The target is a cyanovirin-N domain-containing protein from unclassified Rotaria, possibly just one domain of it.

Target sequence: MSGFDRSSRDISLNGTILRATCKQADGTTDSHATLDLNSCIANINGKLVPRSGGNFAASCSQIRLHGTILSCMANGIDGNEVPAQINLSNFIANTDGELVPSE

Starting minibinder sequence: SEKEKKKRLKEIQKKLEKLLKKFEKLYEEADEDAKEFLYMVIFLSETGIEYIENGKNNIQTILIMLDNLEVLINQLPEYKEAFEKIKKEAEELQ

Computed backbone of the complex, before any changes:
């Protein structure tokens, strides 16, 4: 269900906006899809978790993407920053050309 | 006790250091794409080691750092078993 990267290419990040060229369900038509990751990721004490409306970037810096792994320096428990990682392939799907966080 | 907690954290640090040495060897042998990935693995490992080495002992922070490293370790199945032992040792200190 998730694993958007298996049917998408040109995967990139602009700020918090995930971009990908996603294959539609017909297997031939491409869509230039975007998803604001603030809408689906939260920072909970230095751990990035899938969460609707999580607004993770409010407490993270140095946000970058490597493959499908999103990384940042996230505010933790004691006011410390920790390096945090989440694999987008585990919870984001390509649903008929759209990037959709799955729960 | 606090003294026992420090001893067990030092043991965790030493196990992380052993893994780090293996990751550094992988890094030396890796192609450029794998080097970028392994740099992240090394950076997270070093950050956890330094946290303990500097005398910090907030177990929840350590567990969060290990959870974050696990995201990367999931791409390195050969090291999952050794890493899980480290996580279990840290969990025992909660």
């Amino acid at each position: 269900m998730s694993g958007f990267d298996r049917s998408s290419r040109d995967i990139s990040l602009n700020g918090t906006i995930l971009r990908a060229t996603c294959k539609q369900a017909d297997g031939t038509t491409d869509s230039h899809a975007t998803l604001d990751l603030n809408s689906c990721i939260a920072n909970i004490n230095g751990k990035l978790v899938p969460r609707s409306g999580g607004n993770f970037a409010a407490s993270c810096s140095q946000i970058r993407l490597h493959g499908t792994i999103l990384s940042c320096m996230a505010n933790g428990i004691d006011g410390n920053e920790v390096p945090a990682q989440i694999n987008l392939s585990n919870f984001i799907a390509n649903t008929d050309g759209e990037l959709v966080p799955s729960e | 006790s606090e003294k026992e907690k420090k001893k067990r954290l030092k043991e965790i640090q030493k196990k992380l250091e052993k893994l780090l040495k293996k990751f550094e060897k992988l890094y030396e042998e890796a192609d450029e794409d794998a080097k970028e990935f392994l740099y992240m693995v090394i950076f997270l490992s070093e950050t956890g080691i330094e946290y303990i080495e500097n005398g910090k002992n907030n177990i929840q922070t350590i567990l969060i750092m290990l959870d974050n490293l696990e995201v990367l370790i999931n791409q390195l199945p050969e090291y999952k078993e050794a890493f899980e032992k480290i996580k279990k040792e840290a969990e025992e200190l909660q």

All structures and changes in binding described here come from computer prediction, with nothing measured in the lab.

Trial 1 makes the binder swaps Leu44→Met + Asn68→Gly, and predicted binding is sharply reduced. Asn68, on helix 3, hydrogen-bonds to the backbone of target Gly46 and Pro83 and rests against Pro83 and Ala84. Glycine has no side chain to do this and only grazes target Gln85. On helix 2, Met44 keeps leucine's contact with Pro83 but loses Gln85. The missing hydrogen bonds are the likelier cause, though the swaps are not tested separately.

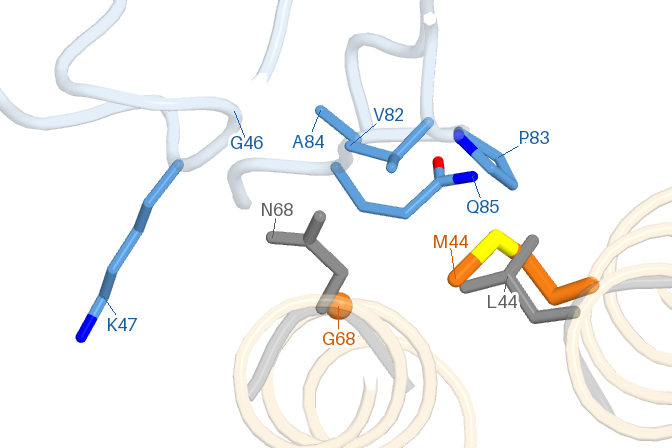
Asn68→Gly and Leu44→Met near target Gly46, Pro83, Ala84 and Gln85, with old side chains gray, new ones orange and target residues blue. These views use one predicted model apiece and draw its polar contacts as dashes; only those that persist from model to model count as bonds in the text.

In trial 2, Thr47→Lys + Glu50→Lys, computed binding goes down. Binder position 47 lies against target Pro83 with either side chain, and position 50 has no stable partner before or after. The contacts therefore leave the drop unexplained, although a long, charged lysine may be a poor neighbour for a nonpolar proline ring.

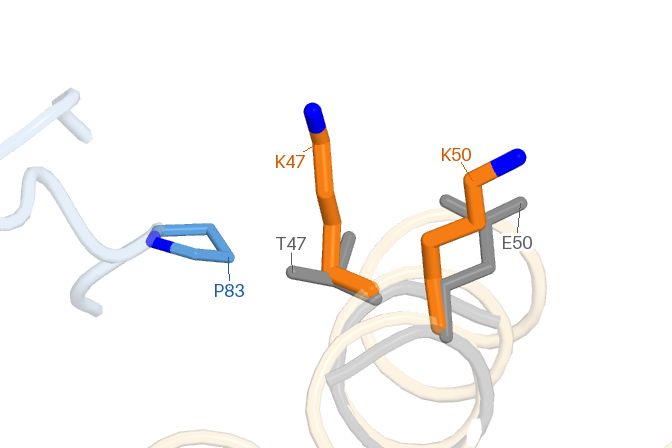
Thr47→Lys and Glu50→Lys, shown with target Pro83.

Trial 3 tries Glu36→Gln + Leu44→Phe + Asp67→Glu, and predicted binding is essentially unchanged. Gln36 gives up the contact with target His66. Phe44 adds target Ala84 to leucine's partners, Pro83 and Gln85, while Glu67 preserves the salt bridge to target Lys47. Elsewhere, binder Tyr51 and Lys56 gain hydrogen bonds to target Asp78 and Asn80, and Met40 reaches target Ile69, but Asn68 and Val71 lose some packing. Gains and losses may cancel. The starting design remains the parent sequence, the one on which new swaps are made.

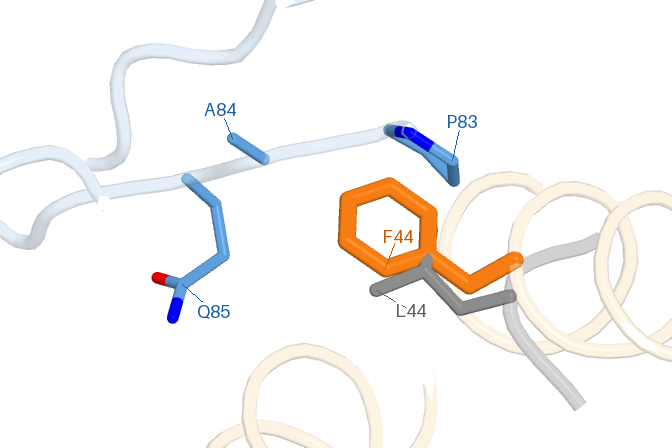
Leu44→Phe beside target Pro83, Ala84 and Gln85.

With Phe37→Ala + Leu72→Val in trial 4, computed binding goes down steeply. Both swaps shrink a hydrophobic side chain. Leu72 sits against target Ile69 and Gln85, whereas the shorter valine only brushes Ile69. Ala37 loses phenylalanine's light touch on target His66 and Ile69. The pair probably leaves this patch poorly covered, despite a new contact between binder Gln60 and target Ile77.

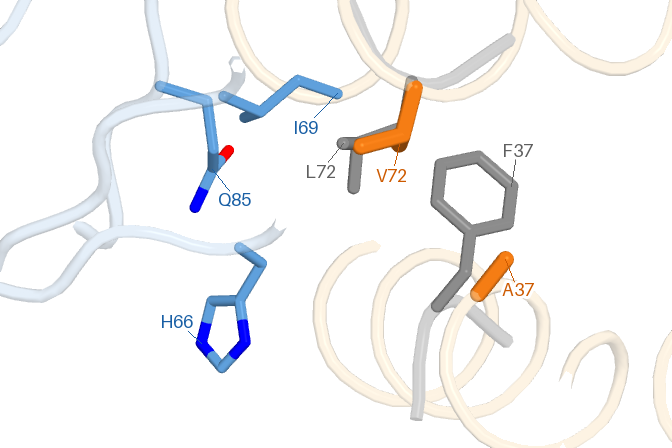
Leu72→Val and Phe37→Ala with target His66, Ile69 and Gln85.

Trial 5 combines Glu36→Lys + Asp67→Glu + Leu72→Arg. Predicted binding is greatly reduced, and the binder cannot be placed reliably on the target, so there are no new contacts to read. Glu67 was tolerated in trial 3, which directs suspicion to the others. Lys36 reverses the charge next to target His66, and Arg72 brings a charge to where leucine covered the hydrophobic target Ile69.

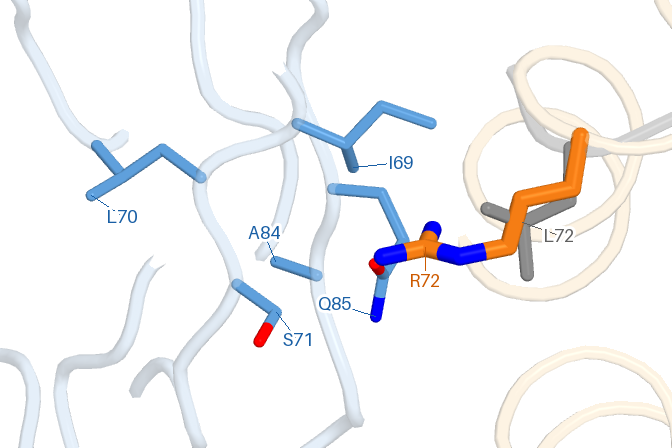
Leu72→Arg overlaid on the parent's pose, near target Ile69, Ser71 and Gln85.

Trial 6 brings Asp33→Glu + Thr61→Met, and predicted binding is improved. Thr61, on helix 3, only skims target Ile77 and Val82, while the longer, nonpolar methionine settles against both. Glu33 loses aspartate's faint contact with target His66, and packing also fades between binder Glu36 and His66 and between binder Asn68 and target Pro83. The added hydrophobic contact is a plausible source of the gain, but it is not isolated. Both swaps enter the parent sequence.

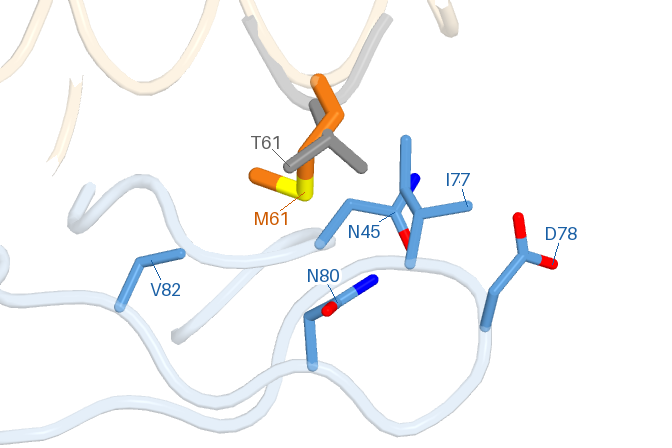
Thr61→Met among target Asn45, Ile77, Asp78, Asn80 and Val82.

In trial 7, Leu44→Tyr + Gln60→Ile + Leu72→Tyr, computed binding goes far down. No dependable arrangement of the complex emerges. Both leucines flank target Gln85 in the parent sequence, and two bulky, hydroxyl-tipped rings may crowd it. Size alone at position 44 is an incomplete explanation, since phenylalanine fitted there. Gln60 had only a marginal contact with target Ile77 to lose.

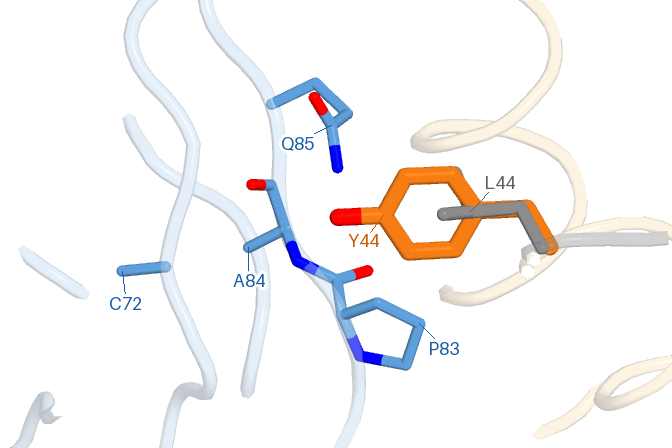
Leu44→Tyr superimposed on the parent's pose, with target Pro83, Ala84 and Gln85.

Trial 8 tests Met61→Thr + Ile64→Thr, which leaves predicted binding reduced. Ile64 spans target Asn45, Gly46, Lys47 and Ile77, but the smaller, more polar threonine keeps only Gly46 and Lys47. Thr61 also draws back from target Ile77 and Val82. Thinning the cover on Ile77 from both positions probably costs more than binder Asn68 recovers by touching target Pro83 again.

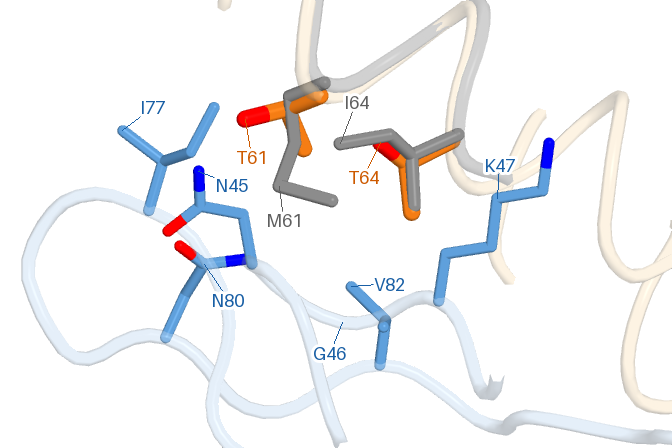
Ile64→Thr and Met61→Thr with target Asn45, Gly46, Lys47, Ile77 and Val82.

For trial 9, Met40→Asp + Met61→Lys, predicted binding is severely reduced. The binder's position becomes uncertain. In the parent sequence, Met40 leans on target His66, and Met61 on target Ile77 and Val82. Burying a charge means stripping away its water, a cost that these replacements may have no partner to repay.

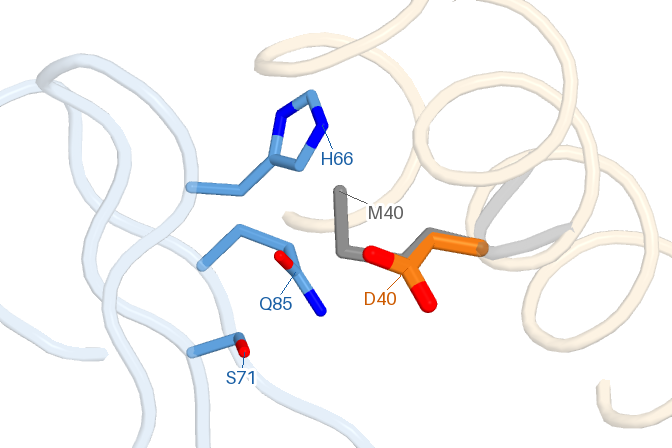
Met40→Asp placed on the parent's pose, near target His66, Ser71 and Gln85.

Trial 10 introduces Glu36→Asn + Leu44→Trp + Ile64→Asn, and computed binding goes down heavily. Again the model finds no trustworthy placement. Glu36 had only a weak touch on target His66. Tryptophan may be too large for the space by target Pro83 and Gln85, and Asn64 puts a polar amide where isoleucine met target Ile77. Either could account for the loss.

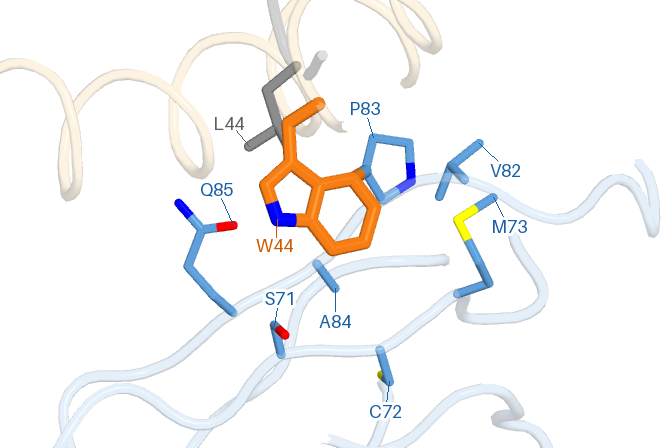
Leu44→Trp with target Ser71, Met73, Pro83 and Gln85.

The swaps in trial 11 are Met40→Gln + Ile64→Thr, and predicted binding is strongly reduced. Gln40 leaves target His66 and merely grazes Gln85. Of isoleucine's partners, Thr64 retains only target Gly46. Both binder helices thus lose packing. Together with trials 8 to 10, this suggests that positions 40 and 64 are better left hydrophobic.

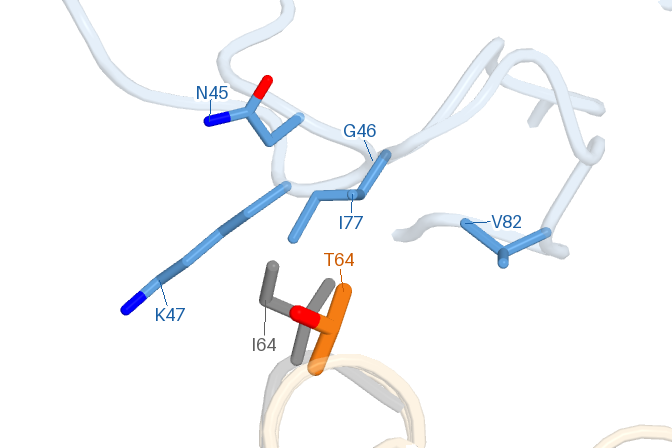
Ile64→Thr beside target Asn45, Gly46, Lys47 and Ile77.

Under Tyr51→Asn + Met61→Lys in trial 12, computed binding goes down a long way. The complex is too uncertain to give contacts. Tyr51 only lightly touches target Asn80 in the parent sequence, whereas Met61 covers target Ile77 and Val82. Lys61 is shared with trial 9, so a charge against that nonpolar pair is the natural suspect.

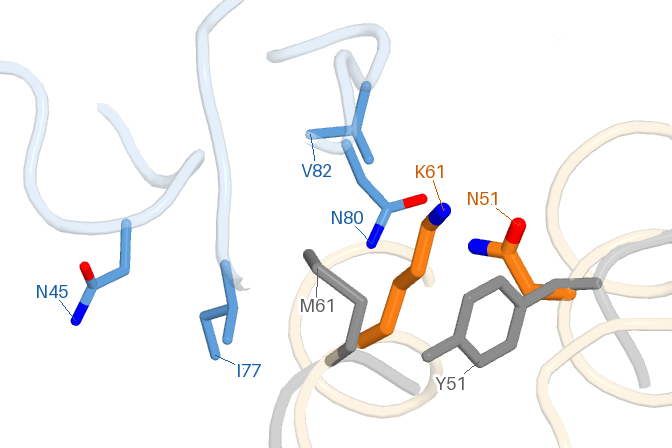
Met61→Lys and Tyr51→Asn laid onto the parent's pose, with target Ile77, Asn80 and Val82.

Trial 13 pairs Met40→Ile + Leu72→Lys, and predicted binding is much reduced. No credible binding position is found. Isoleucine is hydrophobic, but it is shorter and stiffer than methionine and may not reach target His66. Lys72, like arginine earlier, would set a charge beside target Ile69. Variants with a smaller, aromatic or charged residue at binder position 72 have all fared badly, which suggests that leucine is a close fit.

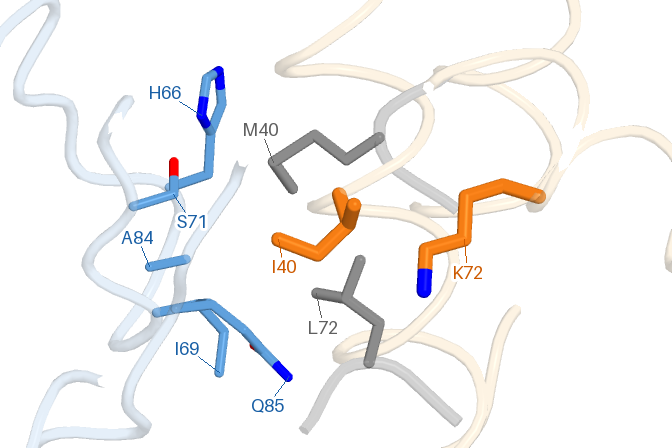
Met40→Ile and Leu72→Lys with target His66, Ile69 and Gln85.

In trial 14, Glu33→Asp + Leu44→Asn + Thr47→Val, computed binding goes up. Asn44 keeps the contact with target Pro83 and hydrogen-bonds to target Gln85, which leucine could only lean on. Val47 replaces threonine's hydroxyl with a methyl group, offering Pro83 a fully nonpolar surface of similar shape. The restored Asp33 brushes target His66, binder Glu36 rests on His66 again, and binder Gln75 reaches target Ile69. A better match of polarity may explain the gain, though no single swap can claim it. All three join the parent sequence.

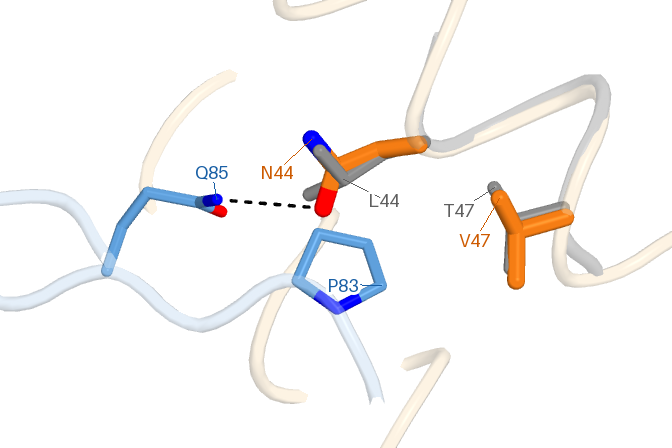
Leu44→Asn and Thr47→Val next to target Pro83 and Gln85.

Trial 15 makes Phe43→Ile + Asn58→Met + Val71→Ser, and predicted binding is drastically reduced. The binder has no reliable placement. Phe43 lies across target Met73 and Pro83, and Val71 against target Gln85 and Ile86. Losing the broad ring and making position 71 small and polar probably weakens both patches. Asn58, in a loop, had only glancing contact with target Ile77 and Asp78.

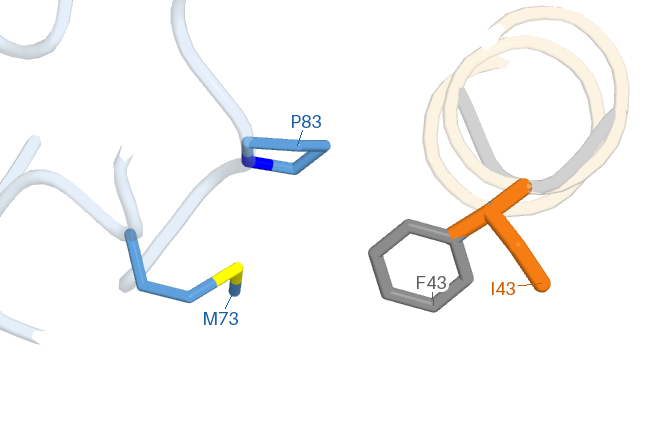
Phe43→Ile overlaid on the parent's pose, with target Met73 and Pro83.

With Met61→Thr + Leu69→Met in trial 16, predicted binding is improved. Thr61 gives up methionine's packing on target Gly76, Ile77 and Val82, keeping only light contacts in that area. Binder position 69 just brushes target Gln85 with either side chain. Neither change explains the gain directly, but neighbouring binder Asn68 acquires a backbone hydrogen bond to Gln85, perhaps through a small shift of helix 3. Methionine is evidently dispensable at position 61, which hints that Ile64→Thr mattered more in trial 8. Both swaps are kept.

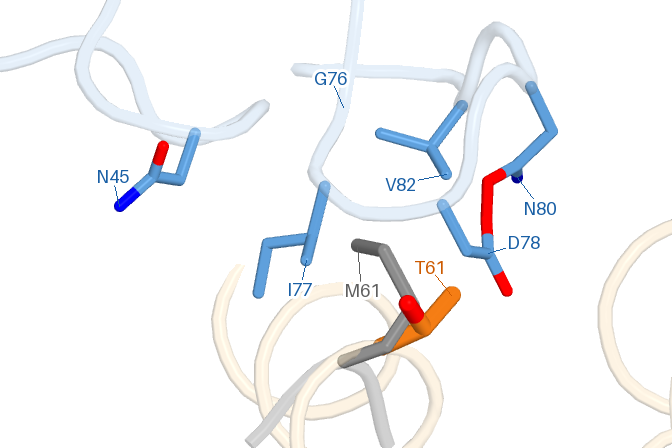
Met61→Thr with target Gly76, Ile77, Asp78 and Val82.

This design is the best of the run, with a confidently modelled interface and predicted binding far above the start. Positions 33 and 61 have returned to their original residues, so the net change is Leu44→Asn + Thr47→Val + Leu69→Met.

Final sequence: SEKEKKKRLKEIQKKLEKLLKKFEKLYEEADEDAKEFLYMVIFNSEVGIEYIENGKNNIQTILIMLDNMEVLINQLPEYKEAFEKIKKEAEELQ

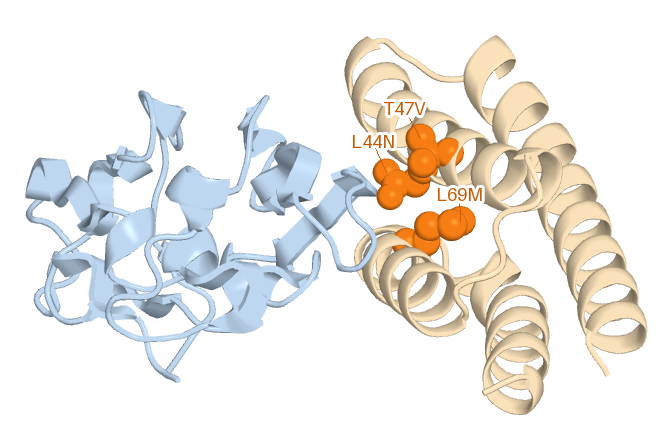
The whole final complex, with the target pale blue, the binder pale orange and side chains that differ from the start as orange spheres.

The predictions favor a binder that lays two helices along the target strand from Val82 to Ile86, combining snug nonpolar packing with well-placed polar groups. On helix 2, that means aromatic Phe43 over target Met73 and Pro83, compact Val47 on Pro83, and Asn44 hydrogen-bonding to Gln85. Binder Met40, Phe37 and Glu36 surround target His66, while Tyr51 hydrogen-bonds to target Asp78.

On helix 3, they favor hydrophobic Ile64 against target Asn45, Gly46 and Ile77, Met65 on Val82, Val71 on Gln85 and Ile86, and Leu72 on Ile69 and Gln85. Binder Asn68 supplies hydrogen bonds to the target backbone, and an acidic residue at position 67 pairs with target Lys47. Position 61 accepts threonine or methionine.

The predictions disfavor charges at binder positions 40, 47, 61 and 72, tyrosine or tryptophan at 44, glycine at 68, and smaller or more polar residues at 37, 40, 43, 64, 71 and 72. Because every trial changes several residues at once, the warnings that recur, at positions 40, 64 and 72 and for lysine at 61, deserve the most weight.